The target is an avidin family protein from Paraburkholderia caballeronis, and the binder is a nanobody; residues are numbered sequentially along each chain as shown.

Target sequence: MKHDRLIAALVACACHASAGFAQTASALTKDELQRMLPGTTVVSTGIGGASHHWTNDAGGTFTATSDEMGRGRSSTAQGGWHVSDDGKYCVHVDWKRYTEDWCAPVVQTADGKYTLVQGGSAGAPTQIEISR

Starting nanobody sequence: QVQLQESGGGLVQPGGSLRLSCAASGSVSSIIIYGWYRQAPGKQRELVAAISSDRITKYADSVKGRFTISRDNAKNTVYLQMNSLKPEDTAVYYCTAQQGYSPIIYWGQGTQVTVSS

Co-folded model of the target and the binder:
């Protein structure tokens, strides 16, 4: 994973430490997240080209799609998102055999997209892109 | 909630074999995909092999025919059998695990494999 040991890279922008200097962009505030997230598309990349994606509907819900190892096999699940009082993007997805549940701070990357930084709850993804 | 512990790395001659093992502990019942990645000095980390819960596999082209990934779901353990090893296989090998269809990926600390005469 070419950008993930750098974590921030590998959260798409070559950074690894939550307070590292490669992470100079500040995390978005609660109000900024609430304005930015509605309508954005989220893509998370997993092992072997697996991916999870959804669109943050303004009403706080979505249908998530998971493509196992990039092979066209997919499943869907119902999920929701919100912004926490301390300014984190929070996600819950009811997969058939597993509940995904995490919150994490968000930063804007140099290409104008967004990603997660360390400082979130255990289990927040390390390779995720949020964009329009 | 998932910890990964690799073993089986070491020094081996060209043409030799090694078997890597990775034991998963913690919240292991939801693991769908295991993987092995490697990183040589000065290079980017690359996928070596991945295996799904249904034992569907994927391999990097550079290792096809020489490496075999397998898993023992009763022991929550993934293996990488590495045959016909070459100096270019020298790297730190990382075990990875992915829970469910979540983007959450857990990583081991890595084990060194050195192929040298």
């Amino acid at each position: 994973m070419k950008h993930d040991r750098l974590i921030a890279a590998l959260v798409a922008c070559a950074c690894h430490a939550s307070a590292g200097f490669a992470q100079t962009a500040s995390a978005l505030t609660k109000d900024e997240l609430q304005r930015m997230l509605p309508g954005t598309t989220v893509v998370s990349t997993g092992i072997g080209g697996a991916s999870h994606h959804w669109t943050n509907d303004a009403g706080g819900t979505f249908t998530a799609t998971s493509d196992e190892m990039g092979r066209g096999r997919s499943s869907t699940a119902q999920g929701g998102w919100h912004v926490s009082d301390d300014g984190k993007y929070c996600v819950h997805v009811d997969w058939k055999r597993y509940t995904e549940d995490w919150c994490a701070p968000v930063v804007q990357t140099a290409d104008g997209k967004y990603t997660l930084v360390q400082g979130g709850s255990a289990g927040a993804p390390t390779q995720i892109e949020i964009s329009r | 909630q998932v910890q990964l512990q690799e073993s089986g790395g070491g020094l081996v001659q060209p043409g030799g074999s090694l078997r890597l093992s990775c034991a998963a502990s913690g919240s292991v019942s939801s693991i769908i995909i295991y993987g092995w990645y490697r990183q040589a000095p000065g290079k980017q980390r690359e996928l070596v092999a991945a295996i799904s819960s249904d034992r569907i596999t994927k391999y990097a082209d550079s290792v096809k025919g020489r490496f075999t990934i397998s898993r023992d779901n009763a022991k929550n353990t993934v293996y990488l059998q590495m045959n016909s090893l070459k100096p270019e296989d020298t790297a730190v090998y990382y075990c990875t695990a992915q829970q469910g269809y979540s983007p959450i990926i857990y990583w081991g600390q890595g084990t060194q494999v050195t192929v040298s005469s």

Every structure here is a computed model, and every effect on binding was judged by comparing interface scores from a structure prediction model, not by measurement.

## Mutant 1: S52→Y, I56→W, I104→L

In the starting nanobody, S52 (CDR2) lightly touched the target's E68 and M69. I56, also in CDR2, lay against M69 and R71, and I104 (CDR3) against G123. The variant carrying all three edits was predicted to be a stronger binder than the starting design, and it became the best design so far. The modelled pose shifted. L104 now met the target's W102 and Q118, W56 stacked on R71, and Y52 made only light contacts. The larger aromatic surface at 56 and the new partners of L104 may both have contributed, but the edits were not separated.

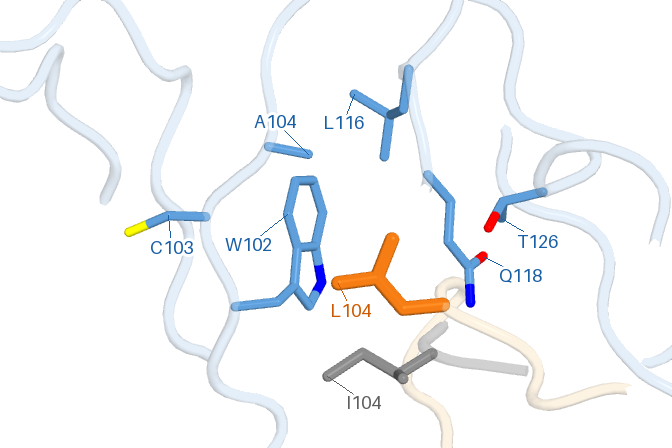
Close-up of I104→L, with the old side chain in gray, the new one in orange and target residues including W102, L116 and Q118 in blue. Each close-up shows one of several predicted models, with close polar atoms joined by dashes; some don't hold up in repeat predictions, and the text doesn't count them.

## Mutant 2: Q98→F, Y101→P, S102→R

All three positions are in CDR3. The Q98 side chain hydrogen-bonded to the backbone of the target's I47. Y101 packed among H52, W95 and Y98, with a side-chain hydrogen bond to E68 and a backbone hydrogen bond to H52. S102 brushed E100 and W102. Introduced together, these edits were a severe setback for predicted binding, and the best design so far was kept. The model gave no reliable placement for the new side chains. Phenylalanine cannot replace the hydrogen bond from Q98, which is one plausible cause among three edits.

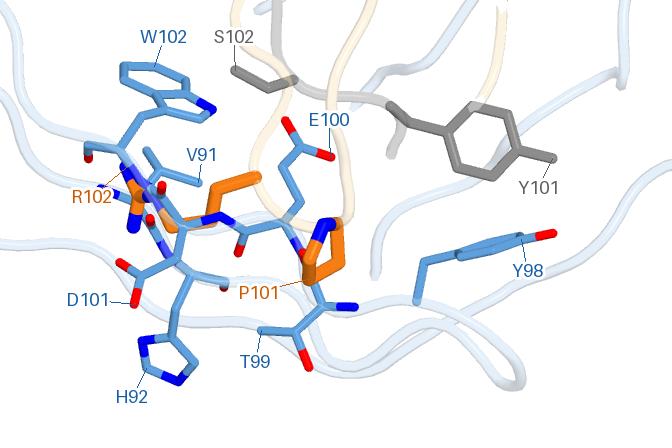
Close-up of Y101→P and S102→R, with target residues including Y98, E100 and W102.

## Mutant 3: I33→F, Y101→K, S102→E

I33 (CDR1) packed against the target's I47, while Y101 and S102 held the contacts just described. With these edits in the binder, predicted affinity for the target fell sharply, and the best design so far stood. No trustworthy contacts could be read from the model. E102 would sit near the target's E100, where like charges may repel, but the result belongs to the three edits jointly.

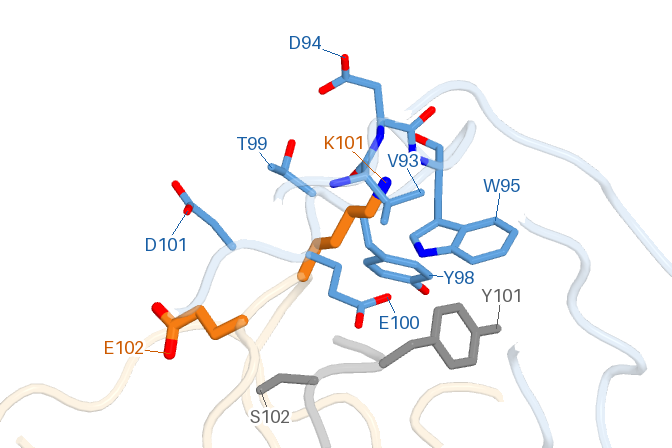
Close-up of Y101→K and S102→E, with target residues including W95, Y98 and E100.

## Mutant 4: I32→L, D54→Y, T96→R

I32 (CDR1) rested on the target's Y98, D54 (CDR2) formed a salt bridge with R71, and T96 (CDR3) lightly touched I47. The comment these edits earned was that they seemed, by prediction, to hurt binding badly; they were not carried forward. The new side chains had no dependable modelled position. Tyrosine has no charge to pair with R71, so losing the salt bridge may have mattered, though this mutant cannot isolate it.

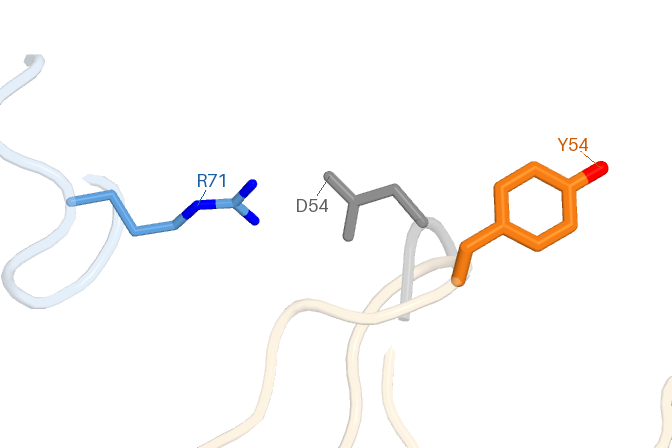
Close-up of D54→Y, with target residue R71.

## Mutant 5: Y34→H, Y101→F, L104→I

Y34 (CDR1) made slight contact with the target's I47. Y101 kept its packing and its hydrogen bonds to H52 and E68, and L104 packed against W102 and Q118. When these edits were applied, contact with the target was expected to weaken, and the best design so far remained in place. H34 still grazed I47, and F101 kept the backbone hydrogen bond to H52 but lost the side-chain one to E68. The pose moved, I104 returned to G123, and P103 lost its packing on W102. Reduced hydrophobic contact with W102 is a possible reason, with no single edit identified.

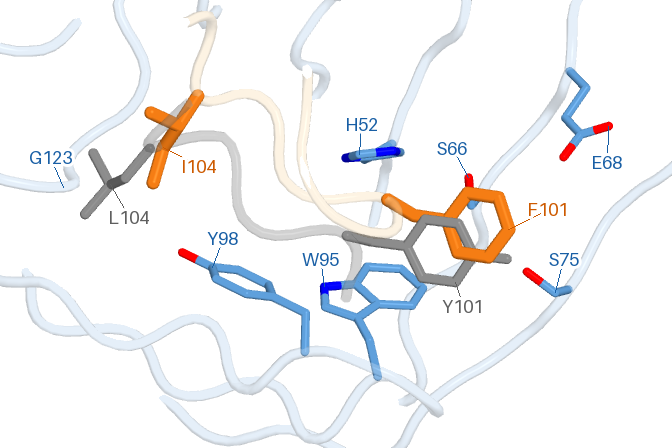
Close-up of Y101→F and L104→I, with target residues including H52, E68, W95 and G123.

## Mutant 6: D54→N

This single edit returned to D54 and its salt bridge with the target's R71. Asparagine is close to aspartate in size but uncharged. Under D54→N, binding to the target was predicted to be much worse, so D54 stayed. The model did not settle on a credible arrangement for N54. Because the two side chains are so similar in size, the lost negative charge opposite R71 is the likeliest explanation.

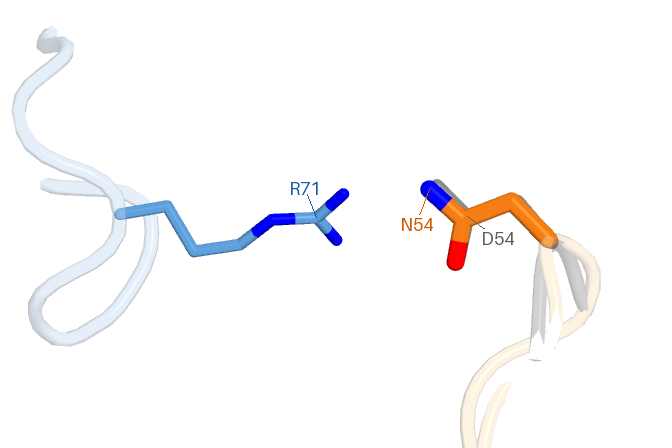
Close-up of D54→N, with target residue R71.

## Mutant 7: I32→D, Y34→E, G100→F

I32 packed against the target's Y98, Y34 lightly touched I47, and G100 (CDR3) came close to Y98. The variant with these three edits was predicted to be a far weaker binder than the best design so far, which was retained. Its interface was too uncertain to describe contact by contact. Two acidic side chains had replaced uncharged ones beside Y98 and I47, which may have been unfavorable, but the bulk added at 100 cannot be excluded.

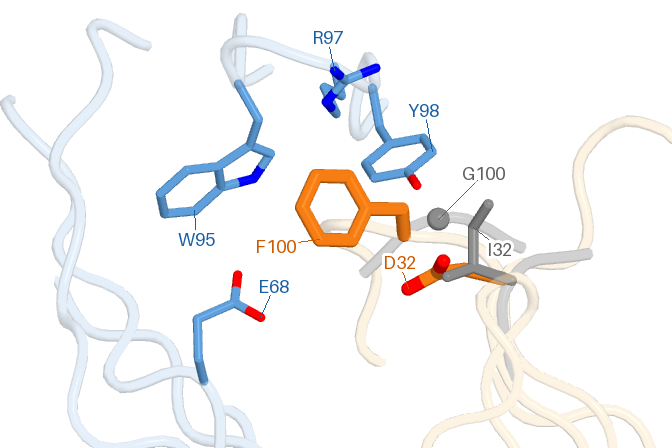
Close-up of I32→D and G100→F, with target residues including E68, R97 and Y98.

## Mutant 8: I33→L, W56→Y, I105→T

I33 packed on the target's I47, W56 on R71, and I105 (CDR3) on G46 and I47. Introduced into this binder, the trio was a setback for predicted binding, and none of it was kept. The new contacts could not be assigned with confidence. Threonine offers less hydrophobic surface than isoleucine near I47, a possible contributor, though the other two edits changed contacting residues as well.

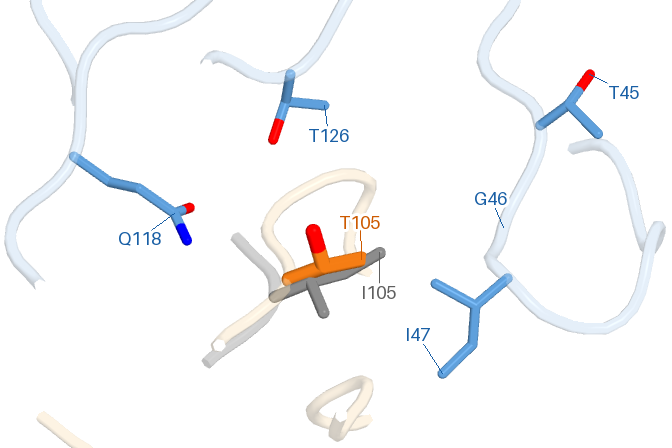
Close-up of I105→T, with target residues including G46, I47 and T126.

## Mutant 9: Y101→L

Here the tyrosine was changed alone. Y101 packed on the target's H52, W95 and Y98, with a backbone hydrogen bond to H52 and a side-chain one to E68. With Y101→L in the binder, predicted affinity for the target held about level, and the best design so far kept its tyrosine. L101 packed only on W95, while Y52 gained contact with R71. Leucine's hydrophobic side chain may have preserved enough packing on W95; the modelled hydrogen bonds of Y101 were evidently not decisive in this design.

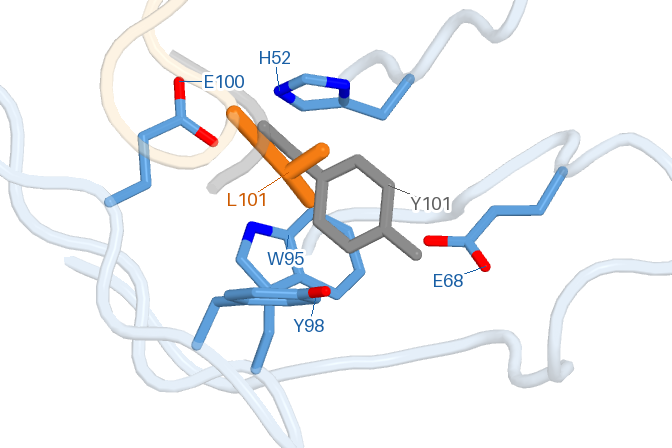
Close-up of Y101→L, with target residues including H52, E68, W95 and Y98.

## Mutant 10: I105→Q

I105 lay against the target's G46 and I47. This edit replaced its aliphatic side chain with a polar one. I105→Q seemed, by prediction, to hurt binding, and I105 was retained. Q105 had no clearly modelled contacts. A polar side chain is probably a poorer partner than isoleucine for I47.

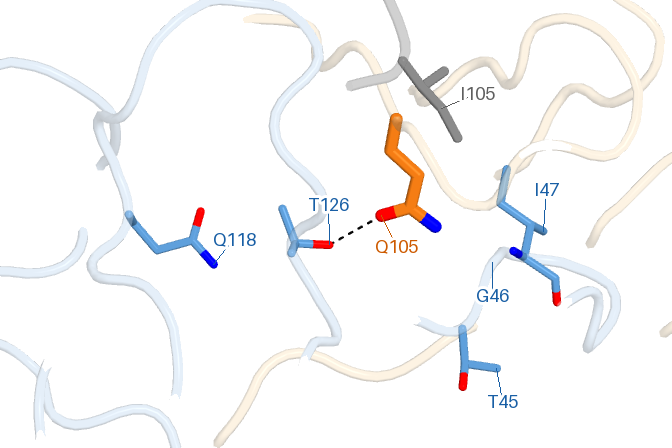
Close-up of I105→Q, with target residues including G46, I47 and Q118.

## Mutant 11: Q98→V

Q98 packed on the target's I47 and hydrogen-bonded through its side chain to that residue's backbone. When Q98→V was applied, contact with the target was expected to weaken greatly, and the best design so far was unchanged. The model offered no firm position for V98. Valine can pack but cannot form the side-chain hydrogen bond, and that loss is the likely reason.

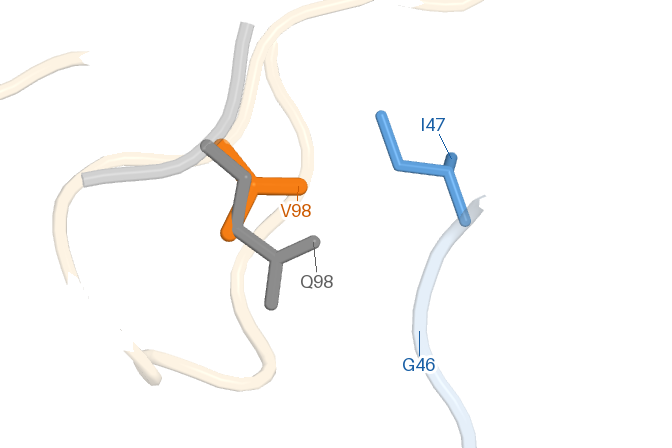
Close-up of Q98→V, with target residues G46 and I47.

## Mutant 12: P103→I

P103 (CDR3) sat among the target's W102, L116 and I128 and made a backbone hydrogen bond to T126. Under P103→I, binding to the target was predicted to be much better, and this became the best design so far. I103 packed on S44, H52, W54, W102 and L116, and its backbone hydrogen bond moved to E100. Q99 also gained a hydrogen bond to Y98, while Y101 lost packing on H52 and Y98. Isoleucine's flexible hydrophobic side chain probably suits this largely nonpolar, tryptophan-containing surface.

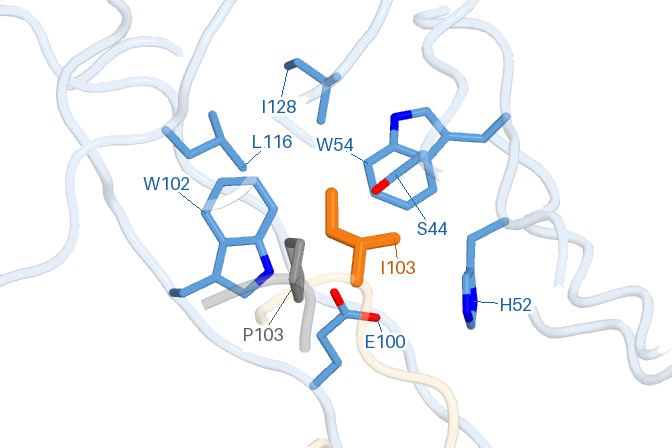
Close-up of P103→I, with target residues including W54, E100, W102 and L116.

## Mutant 13: Y52→N, G100→P, S102→A

Y52 packed on the target's R71, G100 lightly touched Y98, and S102 packed on and hydrogen-bonded to E100. The variant with these edits was predicted to be a stronger binder than the best design so far, and took its place. N52 hydrogen-bonded to E68 and packed on M69, P100 made light contacts with E68, R97 and Y98, and A102 packed on Y98 and E100. I33 gained contacts with E68 and M69, but the D54 salt bridge with R71 disappeared. N52's new polar contact may have helped; the contributions remain unseparated.

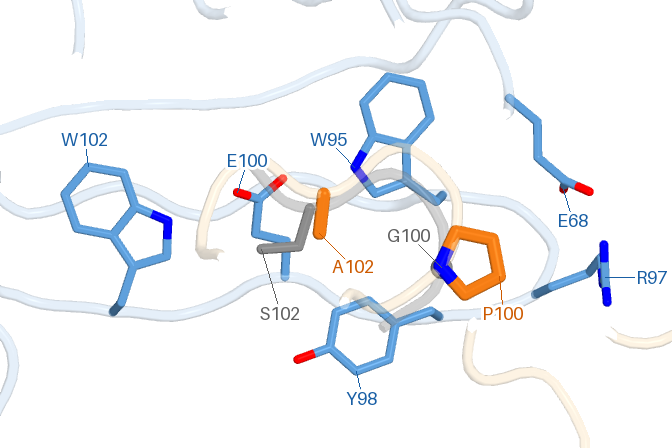
Close-up of G100→P and S102→A, with target residues including E68, R97, Y98 and E100.

## Mutant 14: I33→E, Q98→I, Q99→L

I33 now packed on the target's I47, E68 and M69. Q98 hydrogen-bonded to H52 and to the backbone of I47, and Q99 (CDR3) packed on Y98. Introduced together, the edits were a large setback for predicted binding, and the best design so far was retained. No reliable new contacts emerged. Isoleucine cannot replace Q98's side-chain hydrogen bonds, a likely contributor, although E33 near E68 could also have been unfavorable.

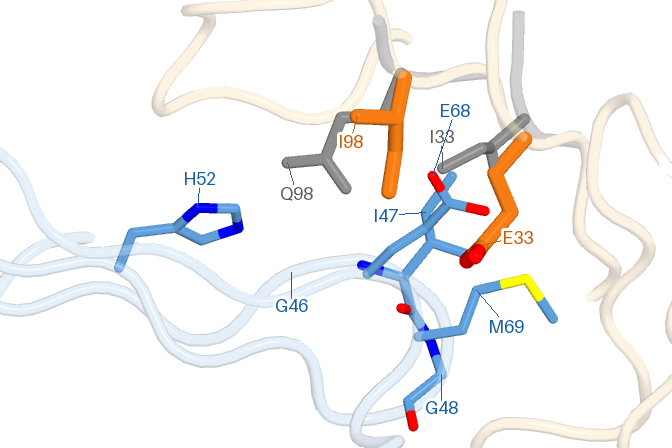
Close-up of I33→E and Q98→I, with target residues including I47, H52, E68 and M69.

## Mutant 15: Y34→F, Y101→M, L104→G

Y34 still grazed the target's I47. Y101 packed around S66, D67, E68, S75 and W95, with backbone hydrogen bonds to H52 and S66, and L104 packed on W102, L116 and Q118. With these edits in the binder, predicted affinity for the target fell steeply, so they were dropped. The pose shifted; F34 kept its light contact, M101 moved to E100, and G104 had no lasting contact. Glycine has no side chain to replace leucine's hydrophobic packing, which probably contributed.

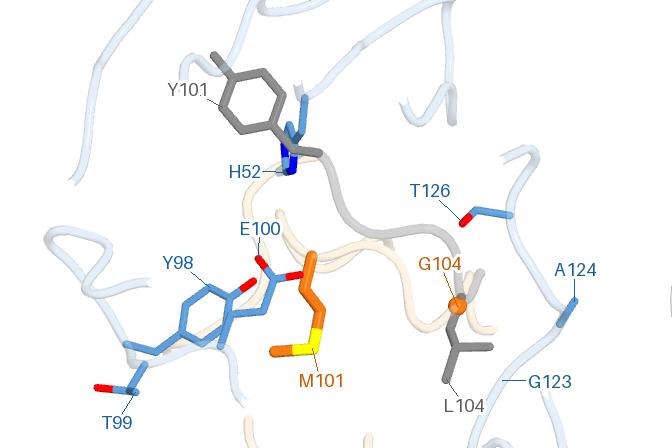
Close-up of Y101→M and L104→G, with target residues including H52, Y98, E100 and G123.

## Mutant 16: I51→W

I51 (CDR2) made only a light contact with the target's M69. I51→W seemed, by prediction, to hurt binding badly, and I51 was kept. W51 held no stable contact with the target. Elsewhere, N52 lost its hydrogen bond to E68 and Y37 lost its bond to the backbone of G48. The bulk of tryptophan may have disturbed its surroundings.

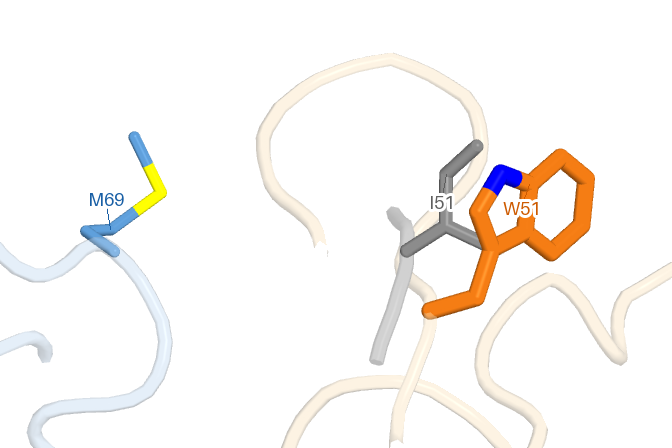
Close-up of I51→W, with target residue M69.

## Mutant 17: G35→D

G35 (CDR1) lightly touched the target's I47. When G35→D was applied, contact with the target was expected to weaken greatly, and the best design so far stood. D35 could not be placed with confidence. A charged side chain where there had been none, close to hydrophobic I47, is a plausible cause.

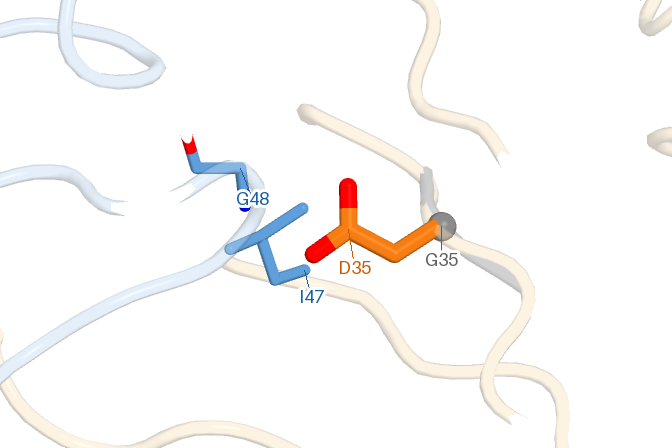
Close-up of G35→D, with target residues I47 and G48.

## The final design

The overall best was the design from mutant 13. It differs from the start by S52→N, I56→W, G100→P, S102→A, P103→I and I104→L, and its predicted binding is much stronger than the starting nanobody's.

Final nanobody sequence: QVQLQESGGGLVQPGGSLRLSCAASGSVSSIIIYGWYRQAPGKQRELVAAINSDRWTKYADSVKGRFTISRDNAKNTVYLQMNSLKPEDTAVYYCTAQQPYAILIYWGQGTQVTVSS

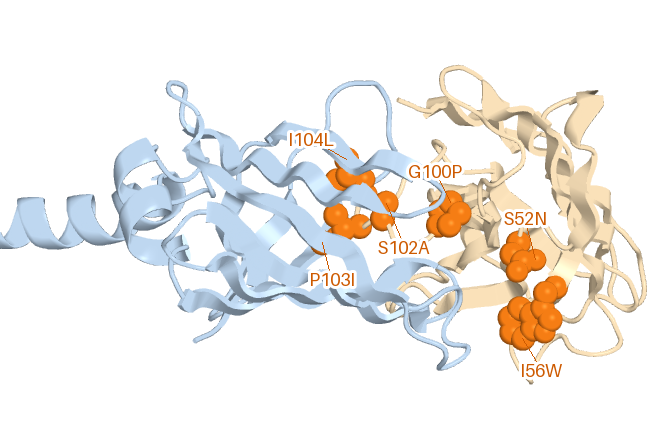
The whole final complex, with the target in pale blue, the binder in pale orange and the side chains that differ from the start as orange spheres.

## What this target wants from a binder

The predictions favor a CDR3 that joins hydrophobic packing to a few well-placed polar contacts. The clearest gain came at binder position 103, where isoleucine replaced proline against the target's W54 and W102. Position 105 also favors an aliphatic side chain, beside G46 and I47; glutamine alone was worse there. At 104, leucine appeared in a favorable combination, while isoleucine and glycine appeared in unfavorable ones, so its preference is likely but not isolated.

Position 98 calls for glutamine, which can both pack on I47 and hydrogen-bond to its backbone. Valine alone was much worse, and combinations with phenylalanine or isoleucine also failed. Position 101 is more forgiving: leucine alone matched tyrosine, though that was tested before the later changes at 52, 100, 102 and 103.

In CDR2, tryptophan at 56 suits the surface of M69 and R71, and asparagine at 52 can reach E68, but both arrived in combinations. Aspartate at 54 was strongly favored over asparagine when it paired with R71. That salt bridge is absent from the final model, so its present importance is uncertain.

What to avoid is clearest where edits were made alone: a charge at 35, tryptophan at 51, and the loss of glutamine at 98. Acidic residues at 32, 33 and 34, and charged ones at 102, appeared only in losing combinations, which makes them poor first choices but not proven faults.